# Designing a minibinder against a bacterial nucleotidyl transferase domain

The target is a polymerase nucleotidyl transferase domain-containing protein from bacteria.

Target sequence: MDQKKLVDLKDIVNRFVVELGKKGIQPERILLYGSHASGIADEWSDIDLVVISKDFEKIPSLERLTLLSRAAWPVQASIEALGYTPQEITERGKDSIIWEEIQKNYKVLYKAA

Starting binder sequence: HINFKGLTIEQMVEILKELAEKMKNPEIKKSAESAIEEAYKLYDEFKKEADDDDDENREEAQRFVIRLLRMIIKFVLDELN

Every structure and binding effect described here is a computational prediction, not a measurement.

## The target's helical face

The first variant, Phe46Lys+Ile72Tyr, changes two binder residues: Phe46 rests against the target's Trp73, and Ile72 against its Leu62. Predicted engagement of the target intensifies, and this variant becomes the reference. Lys46 still lies against Trp73, while Tyr72 touches both Leu62 and Leu65 and hydrogen-bonds to the target's Thr66. Tyrosine plausibly suits this spot because it offers a ring to the leucines and a hydroxyl to the threonine, though the two changes share the credit.

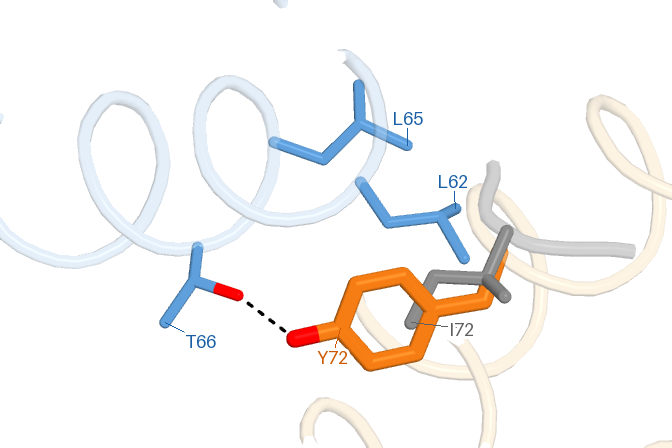
Ile72Tyr beside the target's Leu62, Leu65 and Thr66, with the old side chain in gray, the new one in orange and target residues in blue. In every panel, a dashed line is a polar contact in that particular model; the text counts only contacts that most of the models share.

Next comes Phe64His, at a binder residue that lies against the target's Ser69 and Trp73. In the calculations it appears to boost binding, so it joins the reference. His64 keeps the Trp73 contact, touches Ala72, and hydrogen-bonds to both the side chain and backbone of Ser69. Histidine probably fits because its ring is flat like phenylalanine's but also carries polar nitrogens. The gain comes even though the binder's Glu49 loses its hydrogen bond to Trp73.

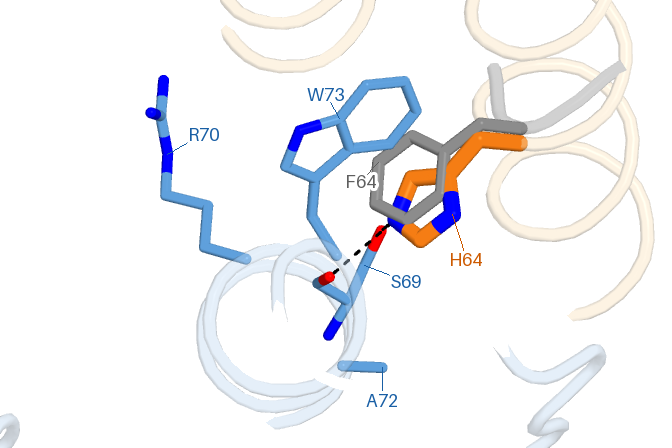
Phe64His with the target's Ser69, Arg70, Ala72 and Trp73.

## Around the target's Asp46 and Glu80

Glu38Asn+Arg67Trp replaces two charged binder residues. Glu38 touches the target's Thr66 and forms a salt bridge with its Arg70, while Arg67 pairs with the target's Asp46 and lies along Ser78 and Glu80. This variant looks like a large step backward in predicted binding. Asn38 only grazes Thr66, and Trp67 settles against Ile79 and Glu80, hydrogen-bonding to the Ile79 backbone. The binder's His64 also loses its bond to the Ser69 backbone. Giving up the charge pairs is a likely cost, but it cannot be divided between the changes.

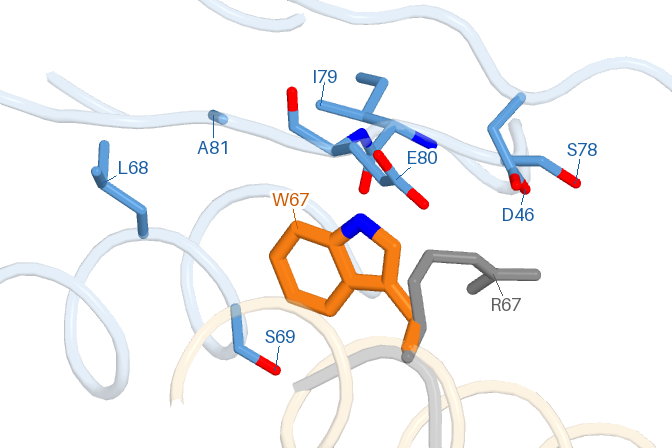
Arg67Trp with the target's Asp46, Ser78, Ile79 and Glu80.

Arg67Gln+Leu68Phe alters the same arginine along with its binder neighbor Leu68, which sits against the target's Leu65, Thr66 and Ser69. With both changes made, the binder is expected to grip far more loosely than the reference does. Gln67 hydrogen-bonds to Asp46 and Ser78 but has no charge to offer, and Phe68 touches the same residues as the leucine. Elsewhere, the binder's Met71 leaves Leu65 and its Tyr72 loses the Thr66 bond, which new polar contacts from binder Glu49 and Glu79 do not appear to offset. The bulkier ring may be crowding its neighbors, or the missing charge may matter more.

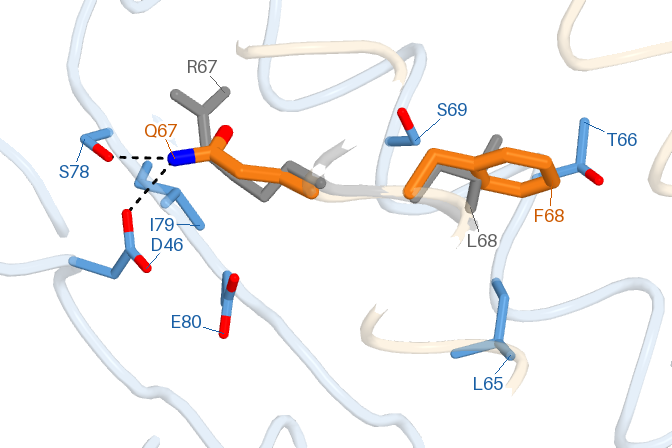
Arg67Gln+Leu68Phe with the target's Asp46, Leu65, Thr66, Ser69, Ser78 and Glu80.

Arg67Val changes only the arginine that pairs with the target's Asp46. Computed engagement wanes, plainly though less steeply than in the two paired variants. Val67 touches just the target's Glu80. All three replacements at this position remove the positive charge and all come with a loss, which suggests that this acidic patch favors a long, basic side chain.

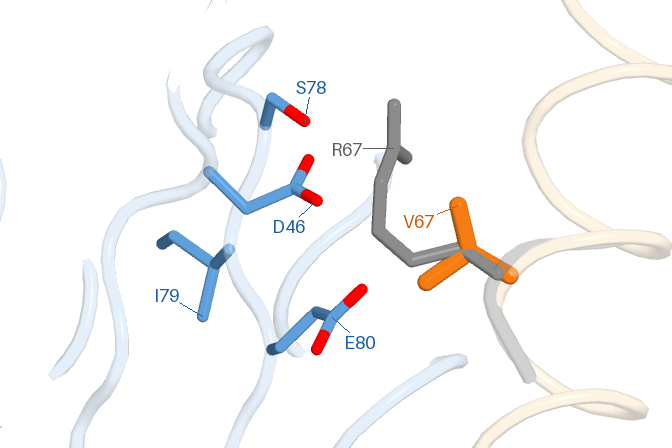
Arg67Val with the target's Asp46, Ser78, Ile79 and Glu80.

## Around the target's Leu62

Ala35Leu enlarges a residue on the binder's second helix that rests against the target's Leu62. In the model it appears to compromise binding severely. Leu35 no longer contacts Leu62 and merely brushes the target's Thr66. A bigger hydrophobic side chain helps only where there is room, and this space probably fits little more than alanine's methyl group.

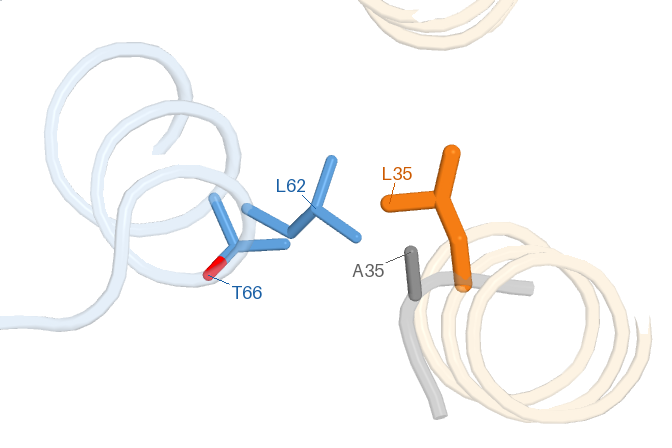
Ala35Leu with the target's Leu62 and Thr66.

Tyr72His swaps the binder ring that touches the target's Leu62 and Leu65 and hydrogen-bonds to Thr66. As predicted, the variant looks like a major setback. His72 still meets both leucines, but it bonds to the Leu62 backbone in place of Thr66. The smaller, more polar ring is presumably a poorer partner for leucines and too short to stand in for the hydroxyl. The substitution to histidine that suits binder position 64 does not transfer to these more hydrophobic surroundings.

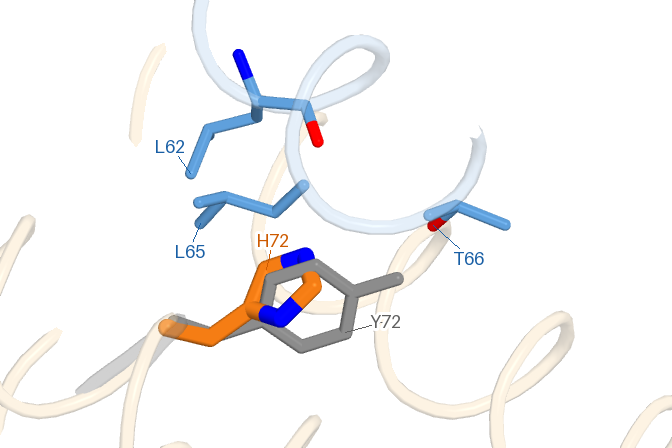
Tyr72His with the target's Leu62, Leu65 and Thr66.

In Ile28Tyr+Phe75Val, the binder's Ile28 has no lasting contact with the target, while its Phe75 lies against the target's Ser61 and Leu62. Once these changes are made, the binder is predicted to hold the target more tightly, and the variant becomes the reference. Tyr28 now reaches Leu62, Val75 touches Leu62 and Leu65, and the binder's unchanged Val76 also meets Leu62. Shrinking one side chain while enlarging another may let the binder close more snugly around that leucine, though neither change is tested alone.

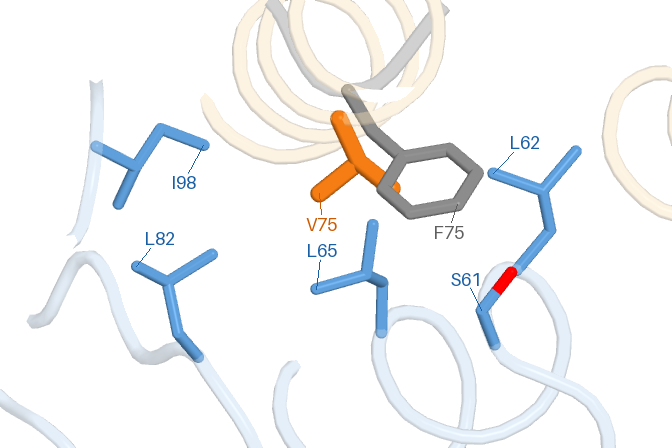
Phe75Val with the target's Ser61, Leu62, Leu65, Leu82 and Ile98.

## The binder's Asn81, Met71 and outlying positions

Ser31Asn+Asn81Gln involves the binder's Ser31, which grazes the target's Leu62, and its terminal Asn81, which rests on the target's Ile97. Modelled engagement persists essentially unchanged, so the reference stays. Asn31 only skims the target's Pro60 and Leu62, while Gln81 keeps Ile97 and adds a hydrogen bond to the Asp95 backbone. A bond at an exposed chain end may be worth little, since water can satisfy the same groups.

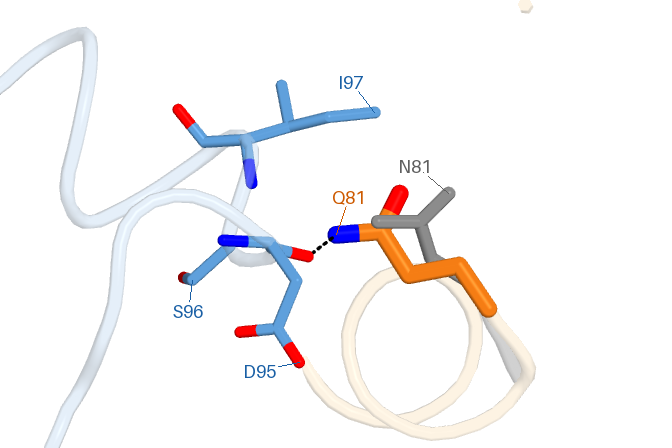
Asn81Gln with the target's Asp95, Ser96 and Ile97.

Asp54Ser+Met71Pro pairs a binder loop residue that stays clear of the target with Met71, which nestles against the target's Leu65, Glu80 and Leu82. By the calculations, it appears to damage binding badly. Ser54 makes no contact either, and Pro71 loses Leu82. Some contacts form elsewhere, but the binder's Ala35 leaves Leu62, its Glu60 leaves Trp73, and its His64 loses the Ser69 backbone bond. Proline is the natural suspect, because it lacks the backbone hydrogen that a helix needs, but this pair alone cannot establish that.

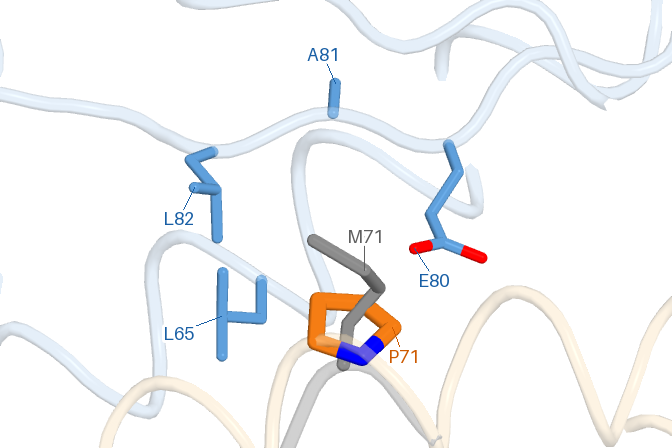
Met71Pro with the target's Leu65, Glu80, Ala81 and Leu82.

Ala20Lys+Asn81Gln changes a residue on the binder's first helix that is not in steady touch with the target, together with the asparagine beside the target's Ile97. The predicted result looks like a wash, and neither change is kept. Lys20 stays off the target and Gln81 still rests on Ile97, this time without the Asp95 bond. The binder's Asp78 loses a hydrogen bond to the target's Ile98 backbone, with no evident penalty.

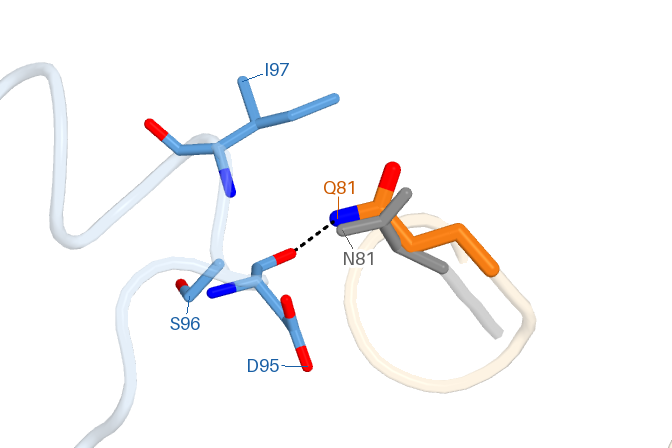
Asn81Gln, made alongside Ala20Lys, with the target's Asp95, Ser96 and Ile97.

Leu16Ala+Asn81Gln combines the same terminal change with one at Leu16, another first-helix binder residue without a regular target partner. This binder is expected to grip much more loosely than the reference. Ala16 remains away from the target and Gln81 keeps Ile97, yet the binder's Ala35 loses Leu62 and its Tyr72 loses both Leu65 and the Thr66 bond. Since Asn81Gln is tolerated in two other pairings, Leu16Ala is the likelier cause. Leu16 may brace the binder's own fold, holding the contacting helices in place.

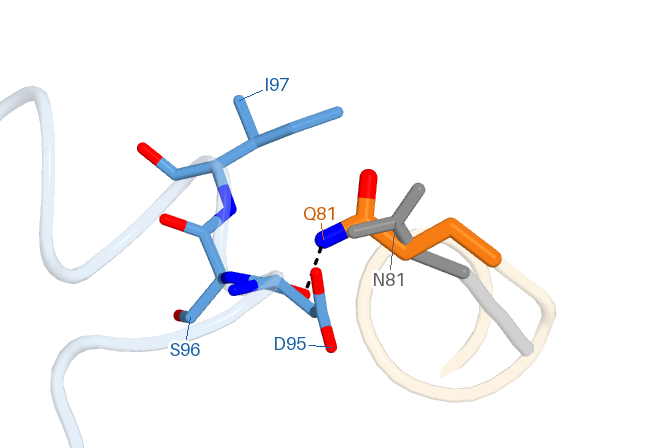
Asn81Gln, made alongside Leu16Ala, with the target's Asp95, Ser96 and Ile97.

## Along the binder's second and third helices

Lys30Arg+Leu42Ile makes two conservative changes in the binder: Lys30 does not reliably reach the target, and Leu42 leans on the target's Arg70. Predicted engagement holds about level, leaving the reference in place. Arg30 finds no partner, and Ile42 keeps the Arg70 contact. Either branched hydrophobic side chain can probably lie along the arginine's nonpolar stem.

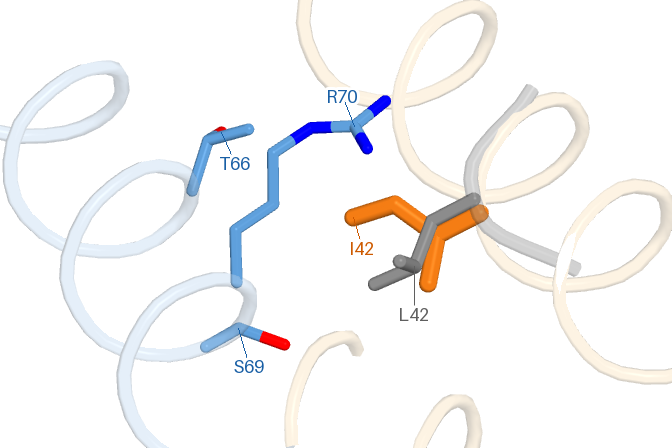
Leu42Ile with the target's Thr66, Ser69 and Arg70.

Met71Pro by itself replaces the binder methionine that meets the target's Leu65, Glu80 and Leu82. In the model it appears to weaken binding sharply, so the proline is sufficient without Asp54Ser. Pro71 again loses Leu82, and the binder's Ala35 and Glu60 again come away from Leu62 and Trp73. These distant losses suggest that proline distorts the third helix, beyond simply removing a long hydrophobic side chain.

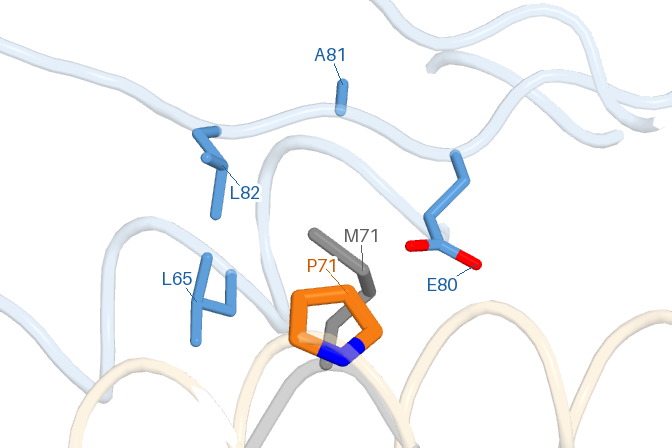
Met71Pro alone, with the target's Leu65, Glu80, Ala81 and Leu82.

Lys74Ala trims a binder residue that, in the reference, only brushes the target's Ile98. In predicted binding the variant looks much like the reference, and it is not adopted. Ala74 is just as marginal a neighbor of Ile98. Lys74 pairs with the target's Glu80 in the starting design, but that salt bridge is already absent from the reference, so there is probably little to lose.

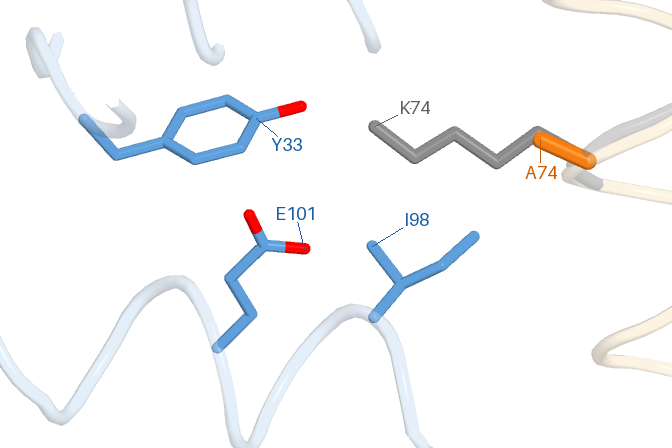
Lys74Ala with the target's Tyr33, Ile98 and Glu101.

Ala35Val+Glu79His changes the binder alanine against the target's Leu62 and the binder glutamate that hydrogen-bonds to the target's Ser61. With these in place, the computed grip is far looser than that of the reference. Val35 loses Leu62 and just skims Thr66, His79 makes no stable contact, and the binder's Met71 slips off Leu65. Valine mirrors leucine at position 35, which fits the idea of a tight space, although the lost Ser61 bond may also contribute.

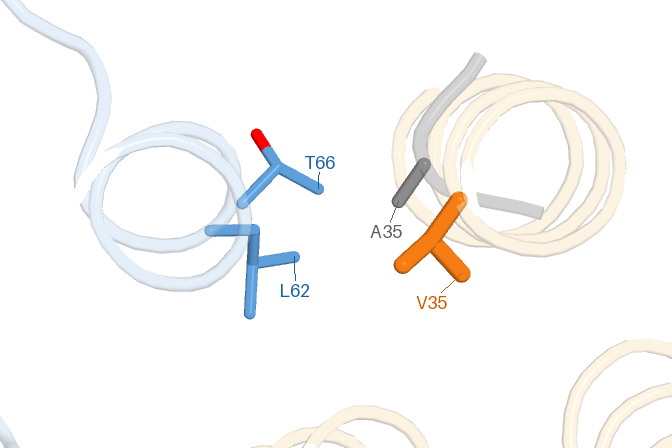
Ala35Val with the target's Leu62 and Thr66.

## What this target wants from a binder

The best design overall carries Ile28Tyr+Phe46Lys+Phe64His+Ile72Tyr+Phe75Val. It is predicted to bind far better than the starting design, and its interface is modelled with confidence.

Final binder sequence: HINFKGLTIEQMVEILKELAEKMKNPEYKKSAESAIEEAYKLYDEKKKEADDDDDENREEAQRHVIRLLRMYIKVVLDELN

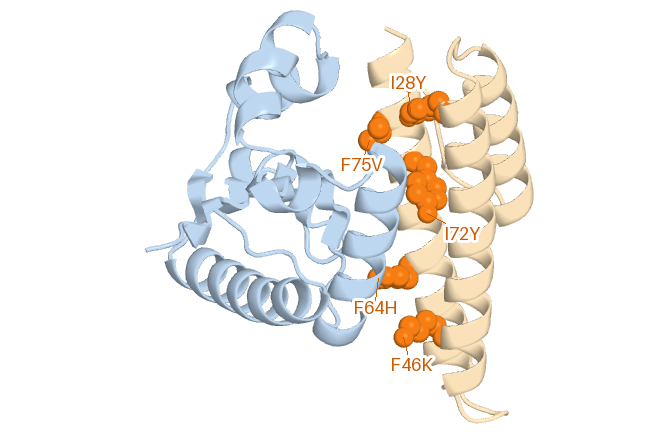
The whole final complex, with the target in pale blue, the binder in pale orange and the side chains that differ from the start as orange spheres.

The predictions favor a close hydrophobic fit around the target's Leu62 and Leu65, supplied by the binder's Tyr28, Ala35, Leu68, Met71, Tyr72, Val75 and Val76. Size seems to matter as much as chemistry: position 35 does best small, and position 71 with a long, helix-compatible side chain that reaches the target's Leu82. Rings with polar groups are favored where they find a partner, as binder Tyr72 does with target Thr66 and binder His64 with target Ser69, beside Trp73.

Around this center, the models favor complementary charge. The binder's Glu38 and Glu45 pair with the target's Arg70, its Asp78 with the target's Arg92, and its own Arg70 with the target's Asp46 and Glu80, though these pairs are not tested individually. Arginine is also preferred at binder position 67, even though the final model shows it lying along Ser78 and Glu80 without the Asp46 salt bridge.

Binder positions 20, 30, 31, 42, 74 and 81 appear to tolerate the changes tried. The predictions argue against bulk at 35, histidine at 72, an uncharged residue at 67 and proline at 71, and probably against shrinking Leu16, which seems to support the interface without touching the target.